# Nanobody changes at the interface with an HTH araC/xylS-type domain

The target was an HTH araC/xylS-type domain-containing protein from Eubacteriales.

Target sequence: MRVKTAKQLLASSALTVTEIAGLLGFSSSQHFAASFKLYEGKTPTQYRCFAKEQNGLHNGKGRAARSRE

Starting nanobody (VHH), numbered sequentially along the chain: QVQLVESGGGLVQAGGSLRLSCGASGTISSMKLMGWYRQASGKQRELVASILSSGLRAYADSVKGRFTISRDNAKNTVYLQMNSLKPEDTAVYYCKASVLRRGEWYSYWGQGTQVTVSS

Structure prediction before any mutation:
């Protein structure tokens, strides 16, 4: 499965987890989330939040942000 | 009920090209997701390429750079341009179209079209 593509979409697009799961051929968002966590160590939502915090640290914002669906 | 009809399959020599088309017929809503899967003899069906109604695309690694998916939203039609074909691309190719309702995908499948690539 294309974990690299999922990471890029989570970090740089407004697609929902369900839309990403469909685009990448997962049978459900739950299966996508489980597969992603297995490979990456984070759920898709956690990864999106992490990626946003890295960008926020670059901009000096410094506060936690919740990933949005 | 929605029916998907594939066309464009056939026999082609390695290095050649084919273009697959898949059109929806019957009662139709706009399909948010369309794609192509393939199943070689004795193997599981695998995603080849997919495209959202927005135009965003994804490809299997094995076909990236050689295959191009496109769609015509007005016709609910999806296309797969297959270039630089290899014997390993031999499979039955299935069209899939899906709607998203209340956070869940509901999908329709075509009957499949055979693609055979001779060396």

All structures and binding effects described here were predicted by computation, and none was measured in a laboratory.

## CDR3 and CDR2 near target T18 and L23

L100M replaced a CDR3 leucine that only grazed target T18 and E19. Predicted affinity was essentially unchanged, and the starting design remained the current lead. M100 rested against T18, and binder W105 gained contact with E19, but this extra packing brought no evident benefit.

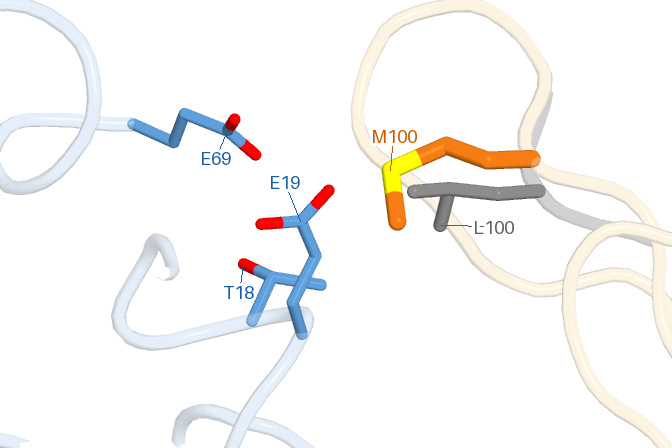
L100M beside target T18, E19 and E69, with the old side chain in gray, the new one in orange and target residues in blue. Dashes in these pictures mark polar contacts in a single prediction; the text goes by what most predictions agree on, which may be fewer bonds.

A58V+S98Q+W105F changed A58, which touched target L23; S98, which had no stable target contact; and W105, which lay against target G22 and hydrogen-bonded to the T18 backbone. Predicted affinity decreased sharply, and the mutant could not be placed reliably on the target. Phenylalanine lacks tryptophan's ring NH donor, a plausible cause, although no change was tested alone.

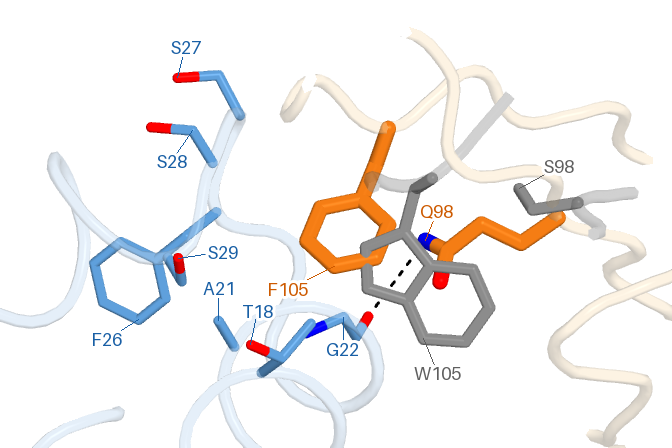
W105F and S98Q, with target residues including T18, G22 and S27.

## CDR2 near target L15

L56N put a polar amide in place of a leucine that contacted target L15 and L23. The change was predicted to leave the stability of the complex about the same and was not retained. N56 only brushed L15, and the nanobody shifted. New hydrogen bonds joined binder Y37 to the target L23 backbone and binder D61 to target Q8, while binder L52 reached target E19. These gains may have offset the loss of binder S50's hydrogen bond and of packing by binder K32 and L47.

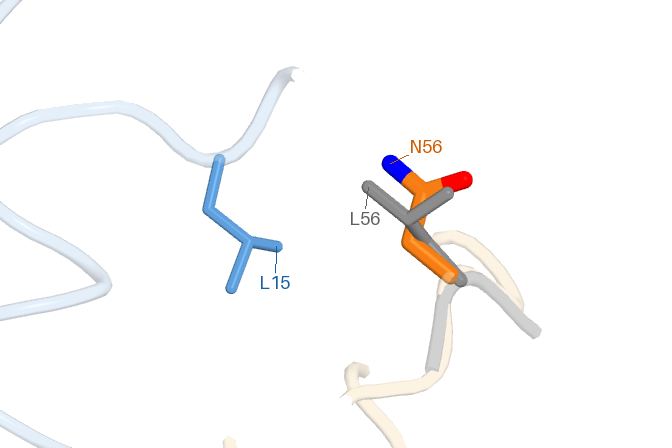
L56N near target L15, with the old binder superimposed on the new pose.

L56F exchanged the same leucine, lying against target L15 and L23, for an aromatic residue. Predicted affinity increased, and this mutant became the current lead. F56 gave up L23 but spanned target L9, S13 and L15, suggesting that the larger ring covered more of this largely nonpolar patch.

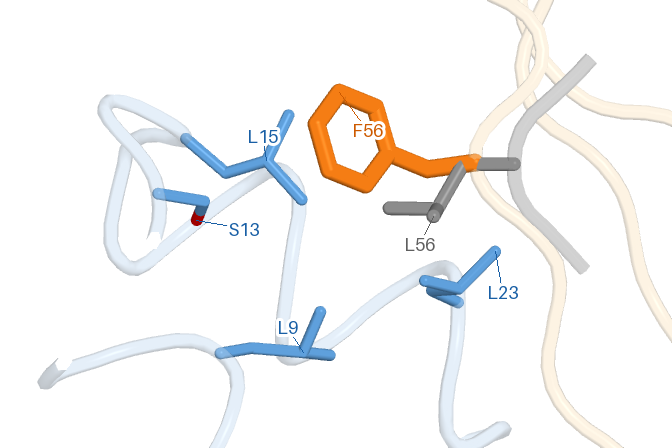
L56F with target L9, S13, L15 and L23.

F56L+A58V+V99T altered the ring lying on target L9, S13 and L15, the alanine touching target L23, and a CDR3 valine with no consistent target contact. The combination was predicted to destabilize the complex, so F56 was kept. L56 returned to L15 and L23, while V58 touched L23 and L24. Losing the ring's reach was the likeliest cause, given the result for L56F alone.

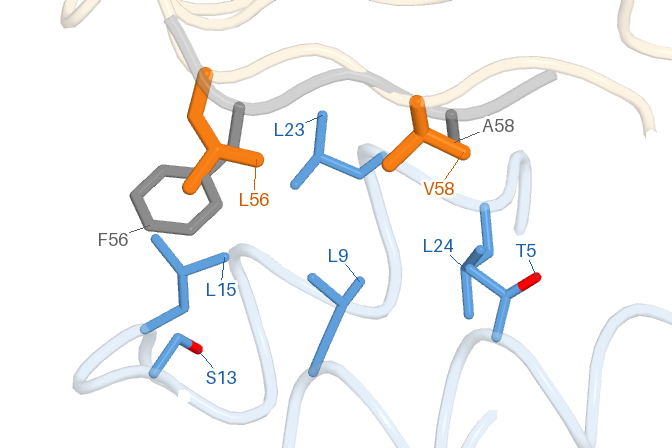
F56L and A58V, with target residues including L9, S13, L15, L23 and L24.

## The CDRs around target E19 and L23

S50Y+L52F+L100T changed S50, which touched target L23 and hydrogen-bonded to its backbone; L52, which contacted target L15 and L23; and L100, which in the current lead rested on target T18. A large decrease in predicted affinity followed, with no dependable binding geometry. The added rings may have crowded the surface around L23, but their effects could not be separated from that of L100T.

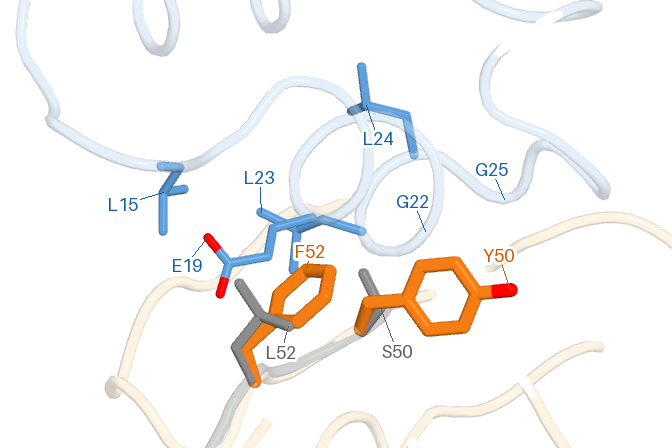
L52F and S50Y overlaid on the earlier design's pose, near target L15, E19 and L23.

S50R+L52V+S54D again replaced the serine bonded to target L23 and the leucine against L15 and L23, along with S54, which lightly touched target L15. This mutant was predicted to destabilize the complex severely and gave no trustworthy model of it. New charges beside nonpolar target residues could have been costly, as could losing the serine hydroxyl.

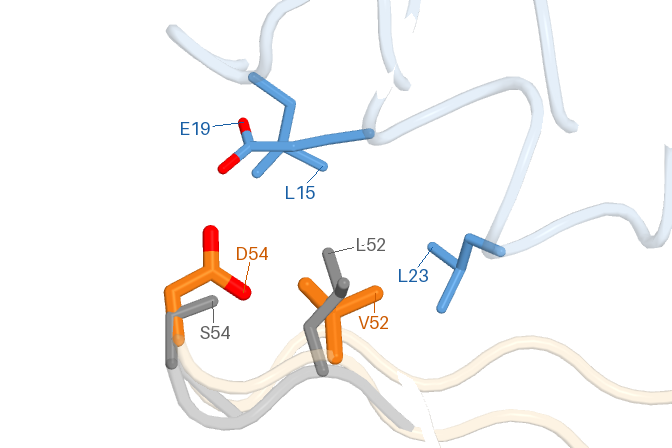
L52V and S54D overlaid on the earlier design's pose, with target L15, E19 and L23.

K32S+R57K+G103F changed K32, which lay against target E19 and formed a salt bridge with it, together with R57 and G103, which skimmed target L23 and T18, respectively. Predicted affinity fell steeply, and the nanobody's placement became uncertain. Removing the charge that paired with E19 was one plausible cause; restricting CDR3 by replacing a flexible glycine was another.

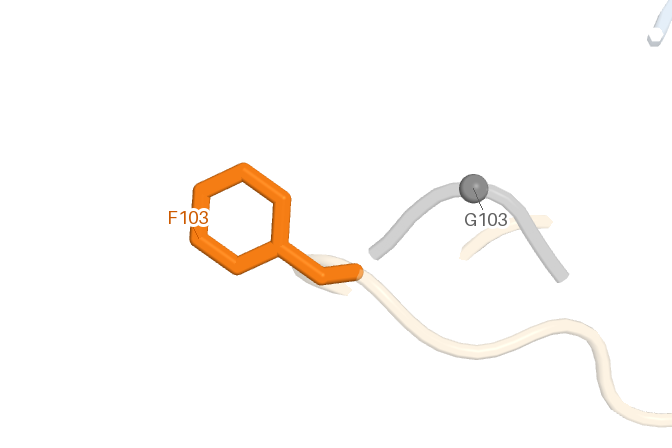
G103F overlaid on the earlier design's pose, with no target residue near enough to be drawn.

S50V+L52M+G103L replaced the serine bonded to target L23, the leucine on target L15 and L23, and the glycine grazing target T18. The predicted result was a much less stable complex, with no reliable arrangement of the two proteins. Valine cannot supply serine's side-chain hydrogen bond, though either accompanying change might also have contributed.

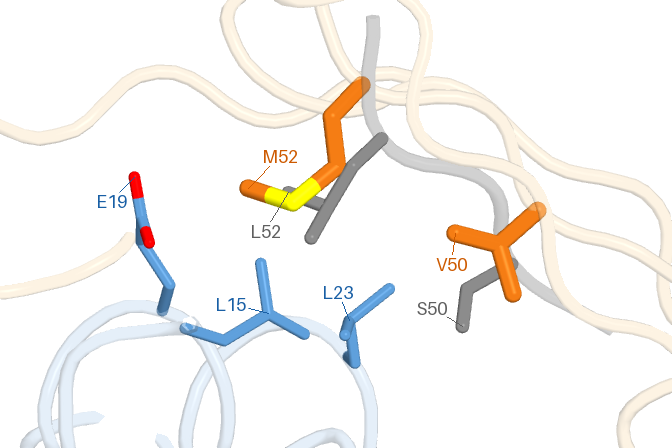
L52M and S50V with target L15, E19 and L23.

L33K introduced a charge at a CDR1 leucine seated against target G22 and L23. Predicted affinity decreased greatly, and no well-defined binding mode emerged. Because glycine has no side chain, G22 probably allowed leucine to lie close to the target helix, where burying a lysine charge would be unfavorable.

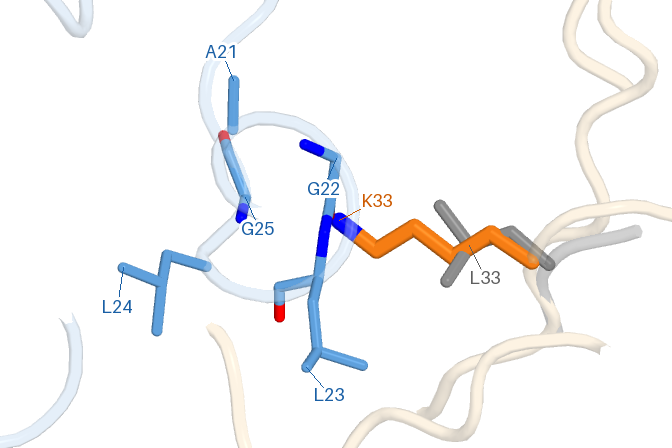
L33K overlaid on the earlier design's pose, beside target A21 through G25.

S54Y enlarged a CDR2 serine that made only marginal contact with target L15. It was predicted to destabilize the complex strongly. Y54 nevertheless packed against L15 and hydrogen-bonded to target E19, so the contacts did not explain the result.

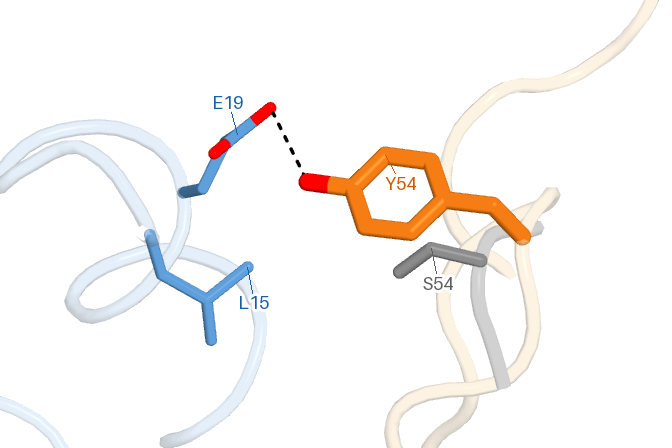
S54Y with target L15 and E19.

L52G removed the side chain that bridged target L15 and L23. Predicted affinity dropped far below that of the current lead, which still carried only L56F. The mutant could not be positioned with confidence, suggesting that this leucine was a central hydrophobic anchor, although added backbone flexibility may also have mattered.

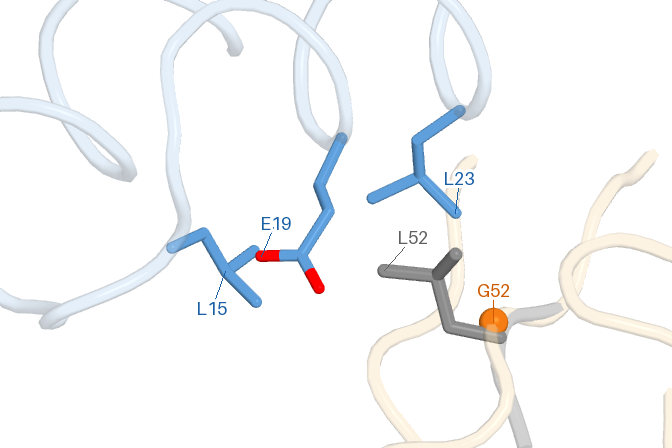
L52G overlaid on the earlier design's pose, with target L15, E19 and L23.

## Binder positions 56 to 58

F56Y+R57T+A58F changed the ring on target L9, S13 and L15, the arginine that brushed target L23, and the alanine resting on L23. Together the changes were predicted to stabilize the complex, and all three were carried forward in the current lead. Y56 and T57 kept their predecessors' contacts, whereas F58 extended across target R2, T5, L23 and L24. This broader packing offered a likely explanation, but no mutant isolated A58F.

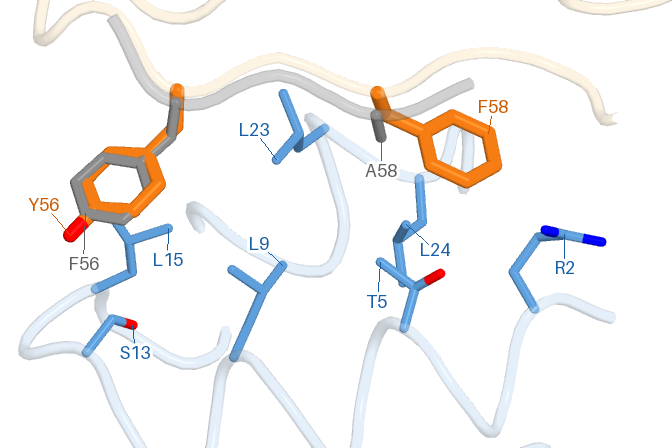
F56Y and A58F with target R2, T5, L9, S13, L15, L23 and L24.

## Contacts along target T18 to L23

L33F placed an aromatic ring at the binder leucine that contacted target G22 and L23. Relative to the current lead, predicted affinity decreased sharply. F33 touched the same residues, so its contacts alone did not account for the loss. Taken with L33K, the result suggested that this site depended on leucine's shape as well as its nonpolar character.

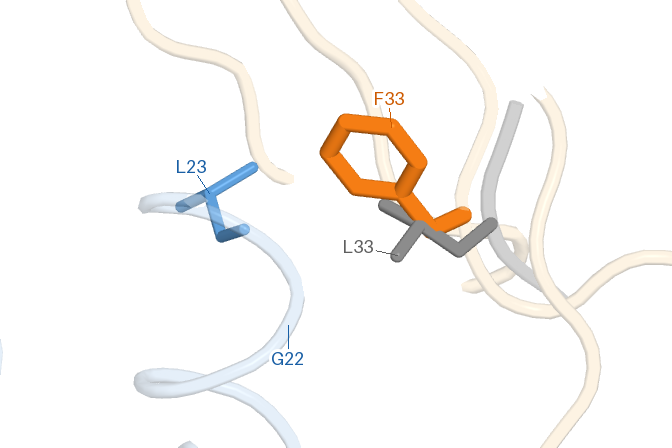
L33F with target G22 and L23.

L52I+L100H+W105D changed L52, on target L15 and L23; L100, on target T18; and W105, which covered target T18 and G22 and bonded to the T18 backbone. The mutant was predicted to destabilize the complex greatly. I52 retained its partners, but H100 had no persistent contact and D105 only grazed T18. Binder K32 also lost its salt bridge to target E19, and binder L33 its contact with L23. A weakened CDR3 patch probably contributed, though a cost from L52I could not be excluded.

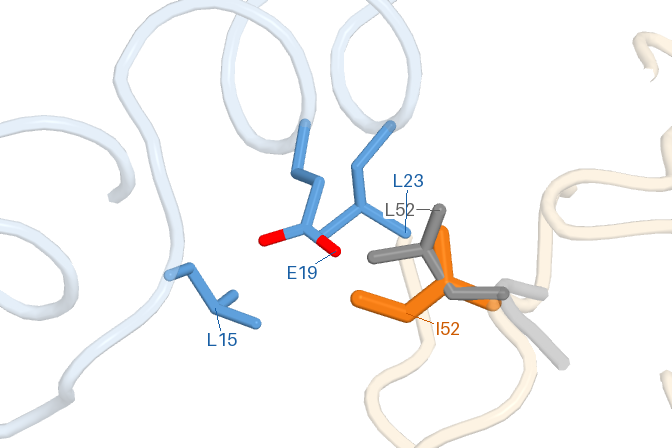
L52I with target L15, E19 and L23.

S50I substituted a branched, nonpolar residue for the serine that touched target L23 and hydrogen-bonded to its backbone. Predicted affinity was far lower, and the current lead was retained. I50 still touched L23 but made no hydrogen bond, and the nanobody moved. Binder F58 reached target L9, and binder W105 gained packing and a backbone-to-backbone hydrogen bond with target S27. Meanwhile, binder L47, L52 and Y56 lost contact with target L24, L23 and L9, respectively. A need for a small hydrogen-bonding side chain would fit every replacement tried at position 50.

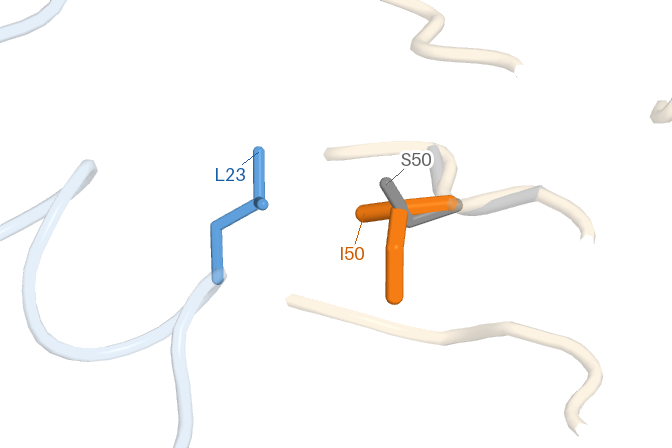
S50I beside target L23, with the old binder superimposed on the new pose.

## The resulting interface

The best design overall came from the F56Y+R57T+A58F mutant. It differed from the starting nanobody by L56Y+R57T+A58F and had higher predicted affinity, with a confidently modelled interface.

Final sequence: QVQLVESGGGLVQAGGSLRLSCGASGTISSMKLMGWYRQASGKQRELVASILSSGYTFYADSVKGRFTISRDNAKNTVYLQMNSLKPEDTAVYYCKASVLRRGEWYSYWGQGTQVTVSS

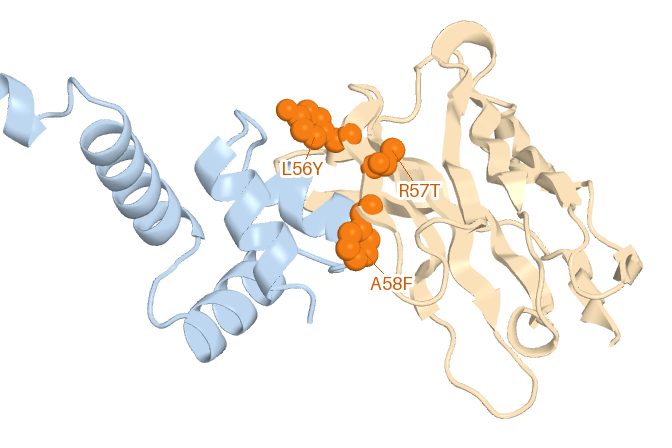
The whole final complex, with the target in pale blue, the binder in pale orange and side chains that differ from the start as orange spheres.

The predictions favored a binder that covered the target's L15, G22, L23 and L24 surface with nonpolar side chains, here leucines at positions 33, 47 and 52. Specific polar contacts accompanied this core: a small serine at 50 bonded to the target L23 backbone, a positive lysine at 32 paired with target E19, and tryptophan at 105 bonded to the backbone of target T18, a residue that binder L100 also touched. Room for improvement lay in CDR2, where an aromatic ring at 56 reached target L9 and S13. Phenylalanine at 58, favored as part of a combination, extended the interface to target R2 and T5.

The predictions argued against lysine or phenylalanine at binder position 33, isoleucine at 50, glycine at 52 and tyrosine at 54. Replacing K32 or W105 also appeared unfavorable, although that evidence came only from combined changes. Added contacts did not by themselves increase predicted affinity; the favored mutants widened the nonpolar packing while leaving the core residues and their polar contacts in place.